The target was an anti-sigma factor antagonist from the Bacteroidota/Chlorobiota group: MGLIKIDELEKYVVVHLEGDFVSNDDINLLRSTLKSIAEKENNLTIVNLEKTNFLSSASMGVLLSSNAVFERNNGKLVLCKPNDYIRNLFKITKLDLILDIFPTQKEAEQKLEEFRKKEKL

The starting antibody Fv, numbered sequentially along each chain, was: VH: QVQLQQSGAEVKKPGESLKISCEASGYNFTNHPIGWVRQMPGKGLEWMGIIAPALGAKRYSPPFQGQVTITADRSITTAYLEWSSLKASDTAMYYCARIRVTEDGIYIDPWGQGTLVTVSS VL: DIQMTQSPDSLAVSLGERATINCESSQTLYRYPDSDGPDAWYQQKPGQPPKLLISWDGSRLSGVPDRFSGSGSGTSFTLTISSLQAEDVAVYYCQQFHYKEITFGQGTRLEIK

This is the structural model for those sequences.
Amino acid sequence: MGLIKIDELEKYVVVHLEGDFVSNDDINLLRSTLKSIAEKENNLTIVNLEKTNFLSSASMGVLLSSNAVFERNNGKLVLCKPNDYIRNLFKITKLDLILDIFPTQKEAEQKLEEFRKKEKL
Amino acid sequence: QVQLQQSGAEVKKPGESLKISCEASGYNFTNHPIGWVRQMPGKGLEWMGIIAPALGAKRYSPPFQGQVTITADRSITTAYLEWSSLKASDTAMYYCARIRVTEDGIYIDPWGQGTLVTVSS
Amino acid sequence: DIQMTQSPDSLAVSLGERATINCESSQTLYRYPDSDGPDAWYQQKPGQPPKLLISWDGSRLSGVPDRFSGSGSGTSFTLTISSLQAEDVAVYYCQQFHYKEITFGQGTRLEIK
Repeated sequence: MGLIKIDELEKYVVVHLEGDFVSNDDINLLRSTLKSIAEKENNLTIVNLEKTNFLSSASMGVLLSSNAVFERNNGKLVLCKPNDYIRNLFKITKLDLILDIFPTQKEAEQKLEEFRKKEKL
Repeated sequence: QVQLQQSGAEVKKPGESLKISCEASGYNFTNHPIGWVRQMPGKGLEWMGIIAPALGAKRYSPPFQGQVTITADRSITTAYLEWSSLKASDTAMYYCARIRVTEDGIYIDPWGQGTLVTVSS
Repeated sequence: DIQMTQSPDSLAVSLGERATINCESSQTLYRYPDSDGPDAWYQQKPGQPPKLLISWDGSRLSGVPDRFSGSGSGTSFTLTISSLQAEDVAVYYCQQFHYKEITFGQGTRLEIK
């Protein structure tokens, strides 16, 4: 059972994924949540995986498709704090070459700040 | 044994579309991403972007985002680089190359033979 | 926005002598914690595609003569040819992987003195 907690900060949104994202309900909730955030004015977003135990291939697919939705909305989606199991899943699928994934939230925040500065130029 | 065979040289006019190909053989196509590299006449190597064929996930180097489209067709183990409207500044040699990912590093091997694209009035 | 700067831009070395090419990143490389900086080196002869010589982990690829070696860490890397041969005349490129971006140095032309 997956749980999504949203922390809306002044310059960033942090989306905490908790538990297992396997069922169709988990996947649909993840997709609709990220799409809703991508369409907002404040759409620089960190997906924090610290409490995420498992992501199905379909859930990883949602993260990939959501990345494209953020890009189309001139936003940015980054991920942080995957456990060793999820990090290996990203490596096997080569998503670690496509998605911006960081060991810490501070590093993810730095990436979003770099993106914000480039948008003003 | 591993080979990347690119399509032949192209002579085009500004404003025309173009799709060049890179056919892979000798390995499991979905296990390794394909990257594209531009080399303008007399210049160095420029990274353009990458596609992971298993999910069709792609990432562009910033200067090329929105300028080209990278795709792949798994059924014929072929990657593509496509322009919707060529410019004279697109005149260059274009290489595809296989990305082999190990632990925390990557290397680019083998490279295709190159496709020379000439865009002139 | 990472720039890779090679030095020198061109180099002439006598046959049998040591050739050294340096590569330096303009920024601190940021990767997962255990990653080193750039150490991939490519050779390109006229009319040919580039050829990988030294991989990310510093290892020499199959078929590359043992006179080629790579070393360094962090933002600074070196390609060494211990005893230059005539067939080593080429342009050499360094490459690094950073924030999902591959960046090449500007190239170093190596010639026989």

All structures and effects here come from a model's predictions of the interface, not from measurement.

## Variant 1: heavy 50 and 104

The heavy chain received I to M at position 50 and D to T at position 104. The predicted effect was neutral, and neither mutation was kept. Heavy I50 had rested against target L97, while heavy D104 had no stable partner. The variant could not be placed reliably on the target, so its contacts offered no explanation.

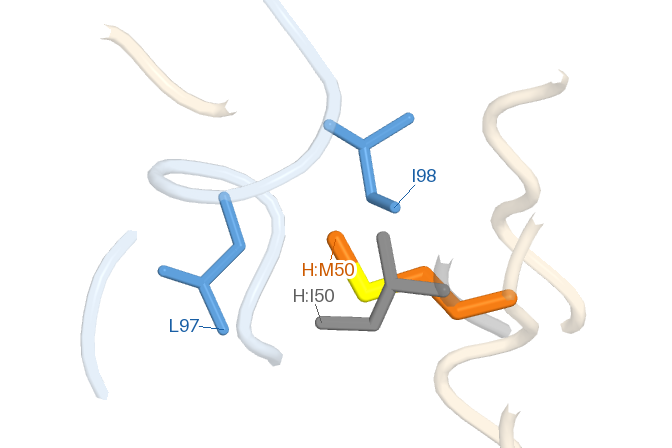
Heavy I to M at position 50 is shown near target L97 and I98, with the old side chain gray, the new one orange and target residues blue. In every panel, a dashed line is a polar contact in that particular model; the text goes by what most predictions agree on, which may be fewer bonds.

## Variant 2: heavy 58 and 59

Combining heavy K to Y at position 58 with R to H at position 59 had a negative predicted effect, and the parent sequence stood. Heavy K58 had only grazed target I98, but heavy R59 had hydrogen-bonded to that residue's backbone and formed a salt bridge with target D100. Histidine, shorter and mostly uncharged, probably could not do both, although the new pose was uncertain and neither mutation was tested alone.

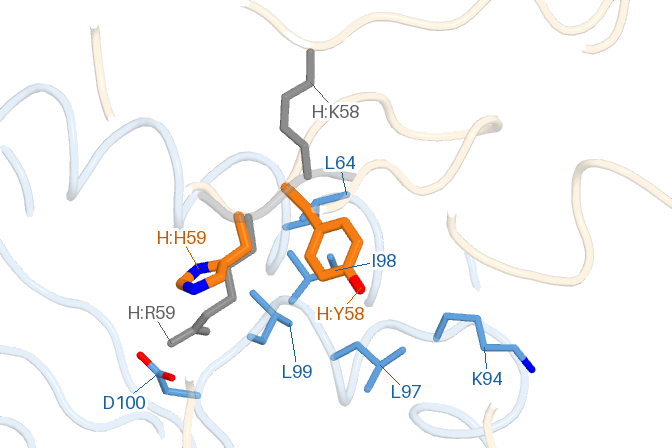
Heavy K to Y at position 58 and R to H at position 59 are overlaid on the parent pose near target I98 and D100.

## Variant 3: heavy 52

For heavy A to L at position 52, the predicted effect was strongly positive, and this became the parent sequence. Alanine in this CDR-H2 position had touched only target K94, whereas leucine also reached L95 and I98, apparently filling a hydrophobic space. Target K94 gained a hydrogen bond to the heavy N31 backbone and a contact with heavy V101, which left target L97.

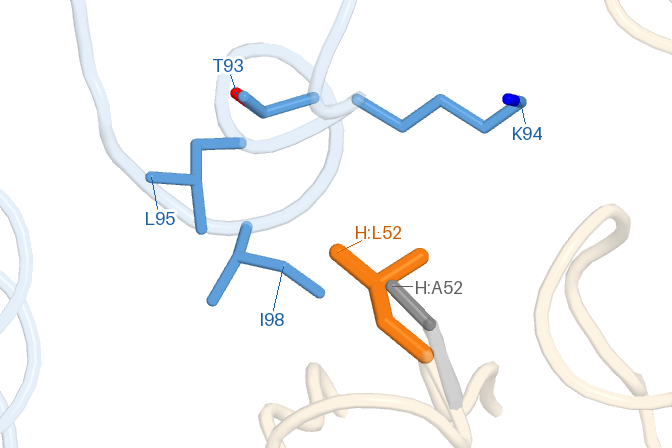
Heavy A to L at position 52 is shown with target K94, L95 and I98.

## Variant 4: light 100

Light K to E at position 100 had a strongly negative predicted effect and was discarded. This CDR-L3 lysine had lain against target D96 and hydrogen-bonded to its backbone. Glutamate's side chain cannot donate that bond and may have been repelled by target D96 and D100, though no dependable pose emerged to support this.

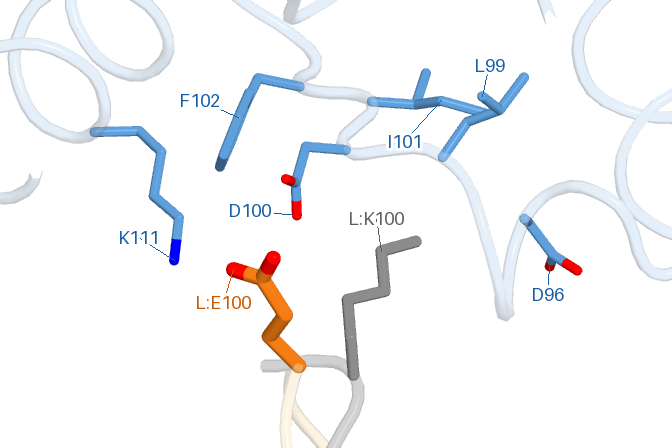
Light K to E at position 100 is overlaid on the parent pose near target D96, L99 and D100.

## Variant 5: light 32 and 99

The light chain took Y to W at position 32 and Y to D at position 99. The predicted effect was positive, and both were carried forward. Light Y32 had contacted target R87, I101 and P103, and the broader tryptophan ring added P82 and F102. Light Y99 had lacked a steady partner, while aspartate formed a salt bridge with target K111, despite sitting near the acidic target residues D100 and E114. Either mutation, or both, could account for the gain.

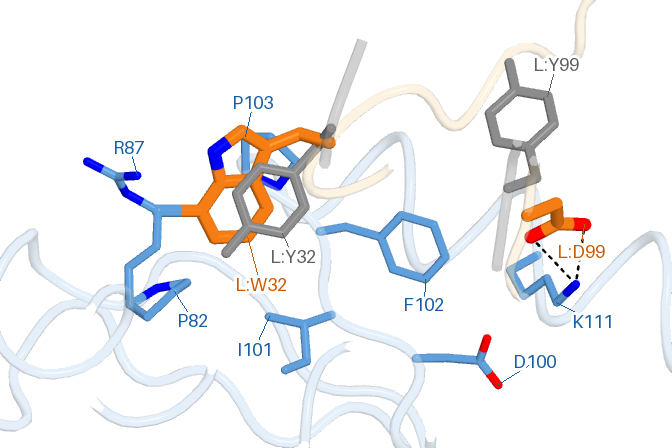
Light Y to W at position 32 and Y to D at position 99 are shown with target P82, F102 and K111.

## Variant 6: light 31

A positive predicted effect followed light R to S at position 31, which joined the parent sequence. Arginine had made no lasting contact. Serine hydrogen-bonded to the backbone of target I101 and sat against F102, while light L29 gained contacts with target F102, E107 and Q110. The smaller side chain probably let CDR-L1 settle closer.

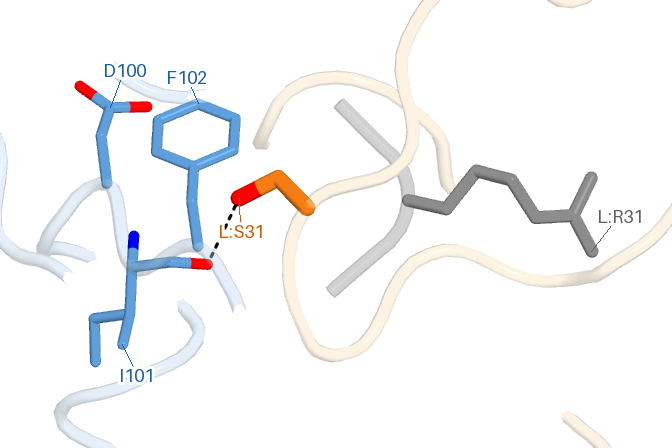
Light R to S at position 31 is shown near target D100, I101 and F102, with the old binder overlaid on the new pose.

## Variant 7: heavy 106

With heavy I to V at position 106, the predicted effect was negative, so isoleucine stayed. The shorter valine lost a faint contact with target L97, and the bond between light S31 and target I101 also disappeared. Such a marginal contact hardly explained the result, so heavy I106 may have helped support the surrounding loops.

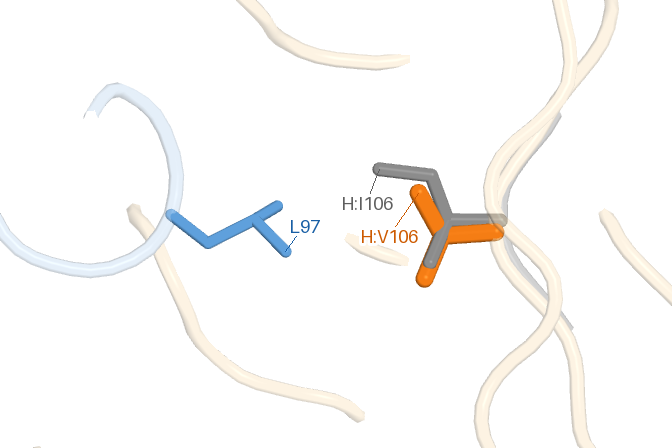
Heavy I to V at position 106 is shown with target L97.

## Variant 8: light 30

Light Y to R at position 30 was neutral in its predicted effect and was not adopted. Both side chains merely brushed target F102, P103 and E107, and arginine formed no salt bridge with that glutamate. The light S31 hydrogen bond was lost without evident cost.

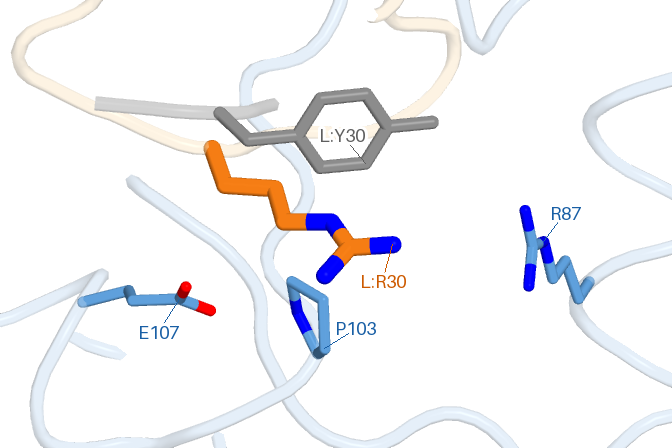
Light Y to R at position 30 is shown with target R87, P103 and E107.

## Variant 9: light 30

Next came light Y to K at position 30, whose neutral predicted effect left the parent sequence unchanged. Lysine skimmed the same target residues as arginine, and the light S31 bond again vanished. The position appeared too peripheral for positive charge to matter.

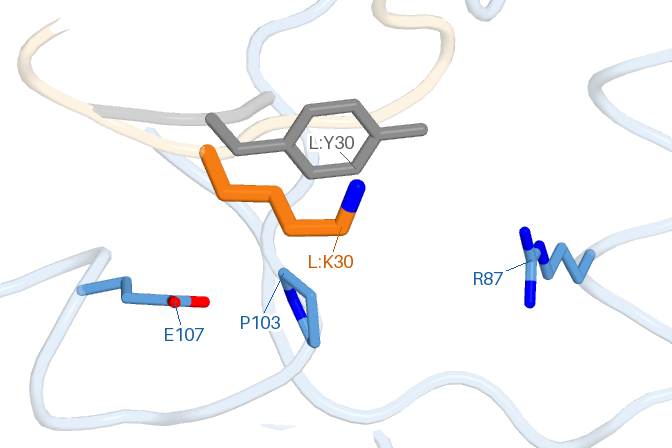
Light Y to K at position 30 is shown with target R87, P103 and E107.

## Variant 10: heavy 101

Heavy V to T at position 101 gave a negative predicted effect and was dropped. Valine had pressed against target K94, which threonine scarcely reached. Also lost were the heavy N31 bond to target K94, the heavy L52 contact with target L95 and the heavy E103 salt bridge to target K91. Lysine has a long nonpolar stem, which plausibly suited a methyl group better than a hydroxyl.

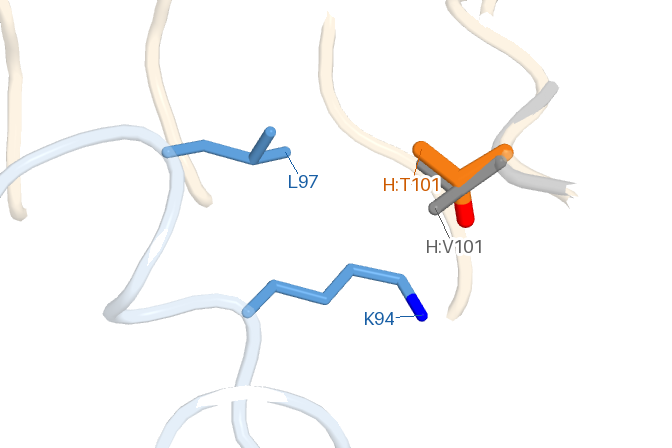
Heavy V to T at position 101 is shown with target K94 and L97.

## Variant 11: light 33 and 100

Light P to D at position 33 was paired with light K to G at position 100. The predicted effect was strongly negative, and neither was retained. Proline had covered target D96 and L97, but aspartate made no stable contact. Lysine had hydrogen-bonded to the backbone of target D96 and L99, while glycine only grazed L97. The mutations were not separated, but this result and variant 4 both fitted an important role for light K100.

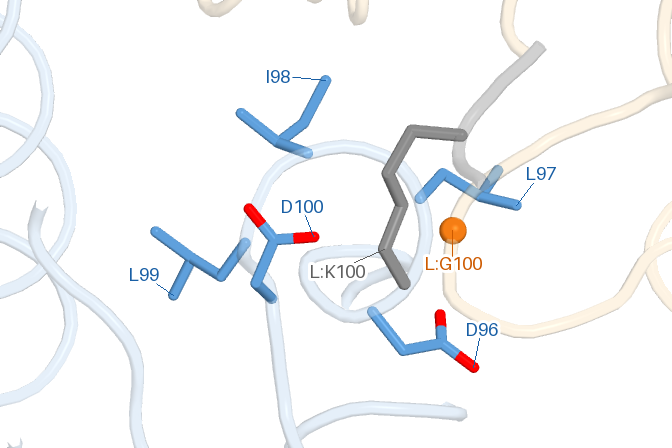
Light K to G at position 100 is shown with target D96, L97, L99 and D100.

## Variant 12: light 32

Changing light W to M at position 32 had a negative predicted effect, so tryptophan remained. Its ring had spanned target P82, R87 and I101 through P103, and its backbone had bonded to that of I101. Methionine kept only a slight touch on target I101, suggesting that this patch favored a broad, flat ring over a flexible hydrophobic chain.

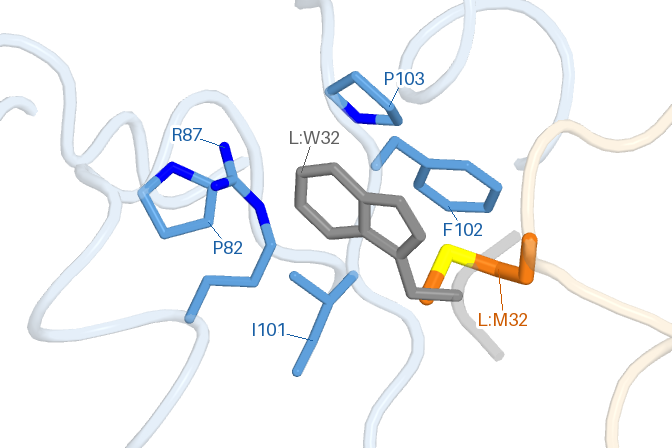
Light W to M at position 32 is shown with target P82, R87 and I101 through P103.

## Variant 13: light 29

For light L to I at position 29, the predicted effect was neutral, and leucine was kept. Both isomers contacted target F102, E107, Q110 and K111, so the placement of the branch seemed unimportant.

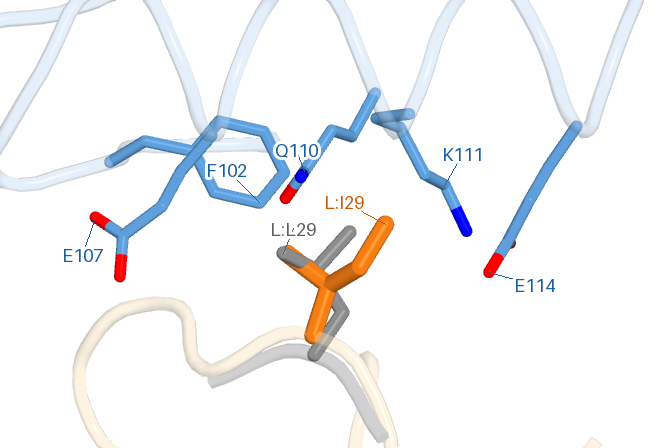
Light L to I at position 29 is shown with target F102, E107, Q110 and K111.

## Variant 14: light 31

Light S to I at position 31 produced a negative predicted effect and was set aside. Isoleucine touched target D100 and F102 but lacked a hydroxyl to bond with I101, and light L29 lost contact with target E107. Variants 8 and 9 had lost that bond without penalty, so added bulk probably contributed.

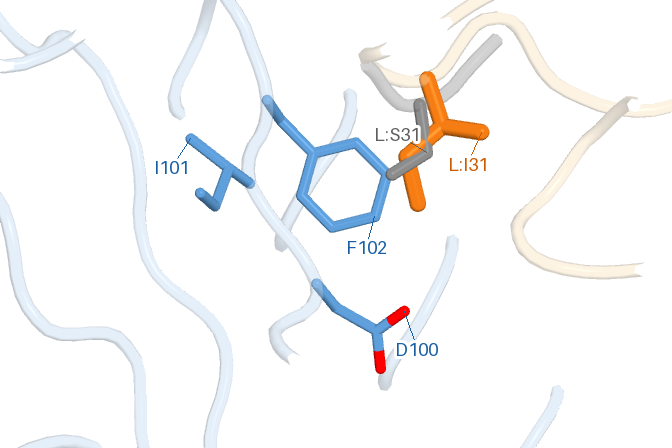
Light S to I at position 31 is shown with target D100, I101 and F102.

## What the predictions favored

The best design was variant 6, with a strongly positive predicted effect relative to the start and a confidently modelled interface. It carried heavy A to L at position 52, plus light R to S at position 31, Y to W at position 32 and Y to D at position 99.

Its sequence was: VH: QVQLQQSGAEVKKPGESLKISCEASGYNFTNHPIGWVRQMPGKGLEWMGIILPALGAKRYSPPFQGQVTITADRSITTAYLEWSSLKASDTAMYYCARIRVTEDGIYIDPWGQGTLVTVSS VL: DIQMTQSPDSLAVSLGERATINCESSQTLYSWPDSDGPDAWYQQKPGQPPKLLISWDGSRLSGVPDRFSGSGSGTSFTLTISSLQAEDVAVYYCQQFHDKEITFGQGTRLEIK

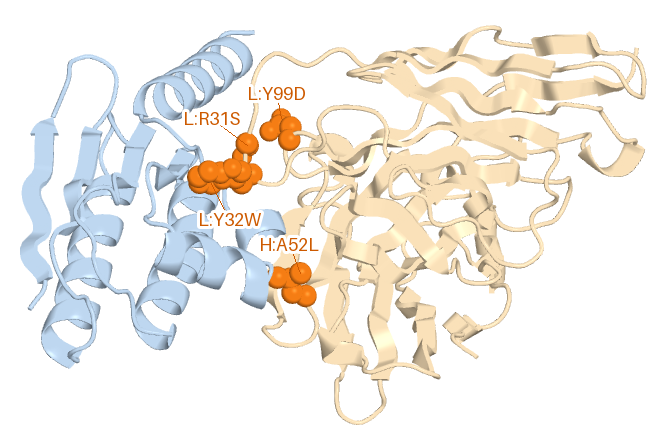
The final complex is shown with the target pale blue, the binder pale orange and the mutated side chains as orange spheres.

Around target K94, L95 and I98, the predictions favored nonpolar side chains, especially leucine at heavy 52 and valine at heavy 101. Near target D96 and D100, they favored long, positive hydrogen-bond donors: lysine at light 100 and probably arginine at heavy 59. Around target I101 to P103, they favored a broad aromatic at light 32, a small polar residue at light 31 and either leucine or isoleucine at light 29. Light D99 paired with target K111, though its benefit was never isolated, and light 30 tolerated both substitutions tried.

The predictions argued against acidic charge at light 100, bulk at light 31, loss of the ring at light 32, added polarity at heavy 101 and a shorter side chain at heavy 106.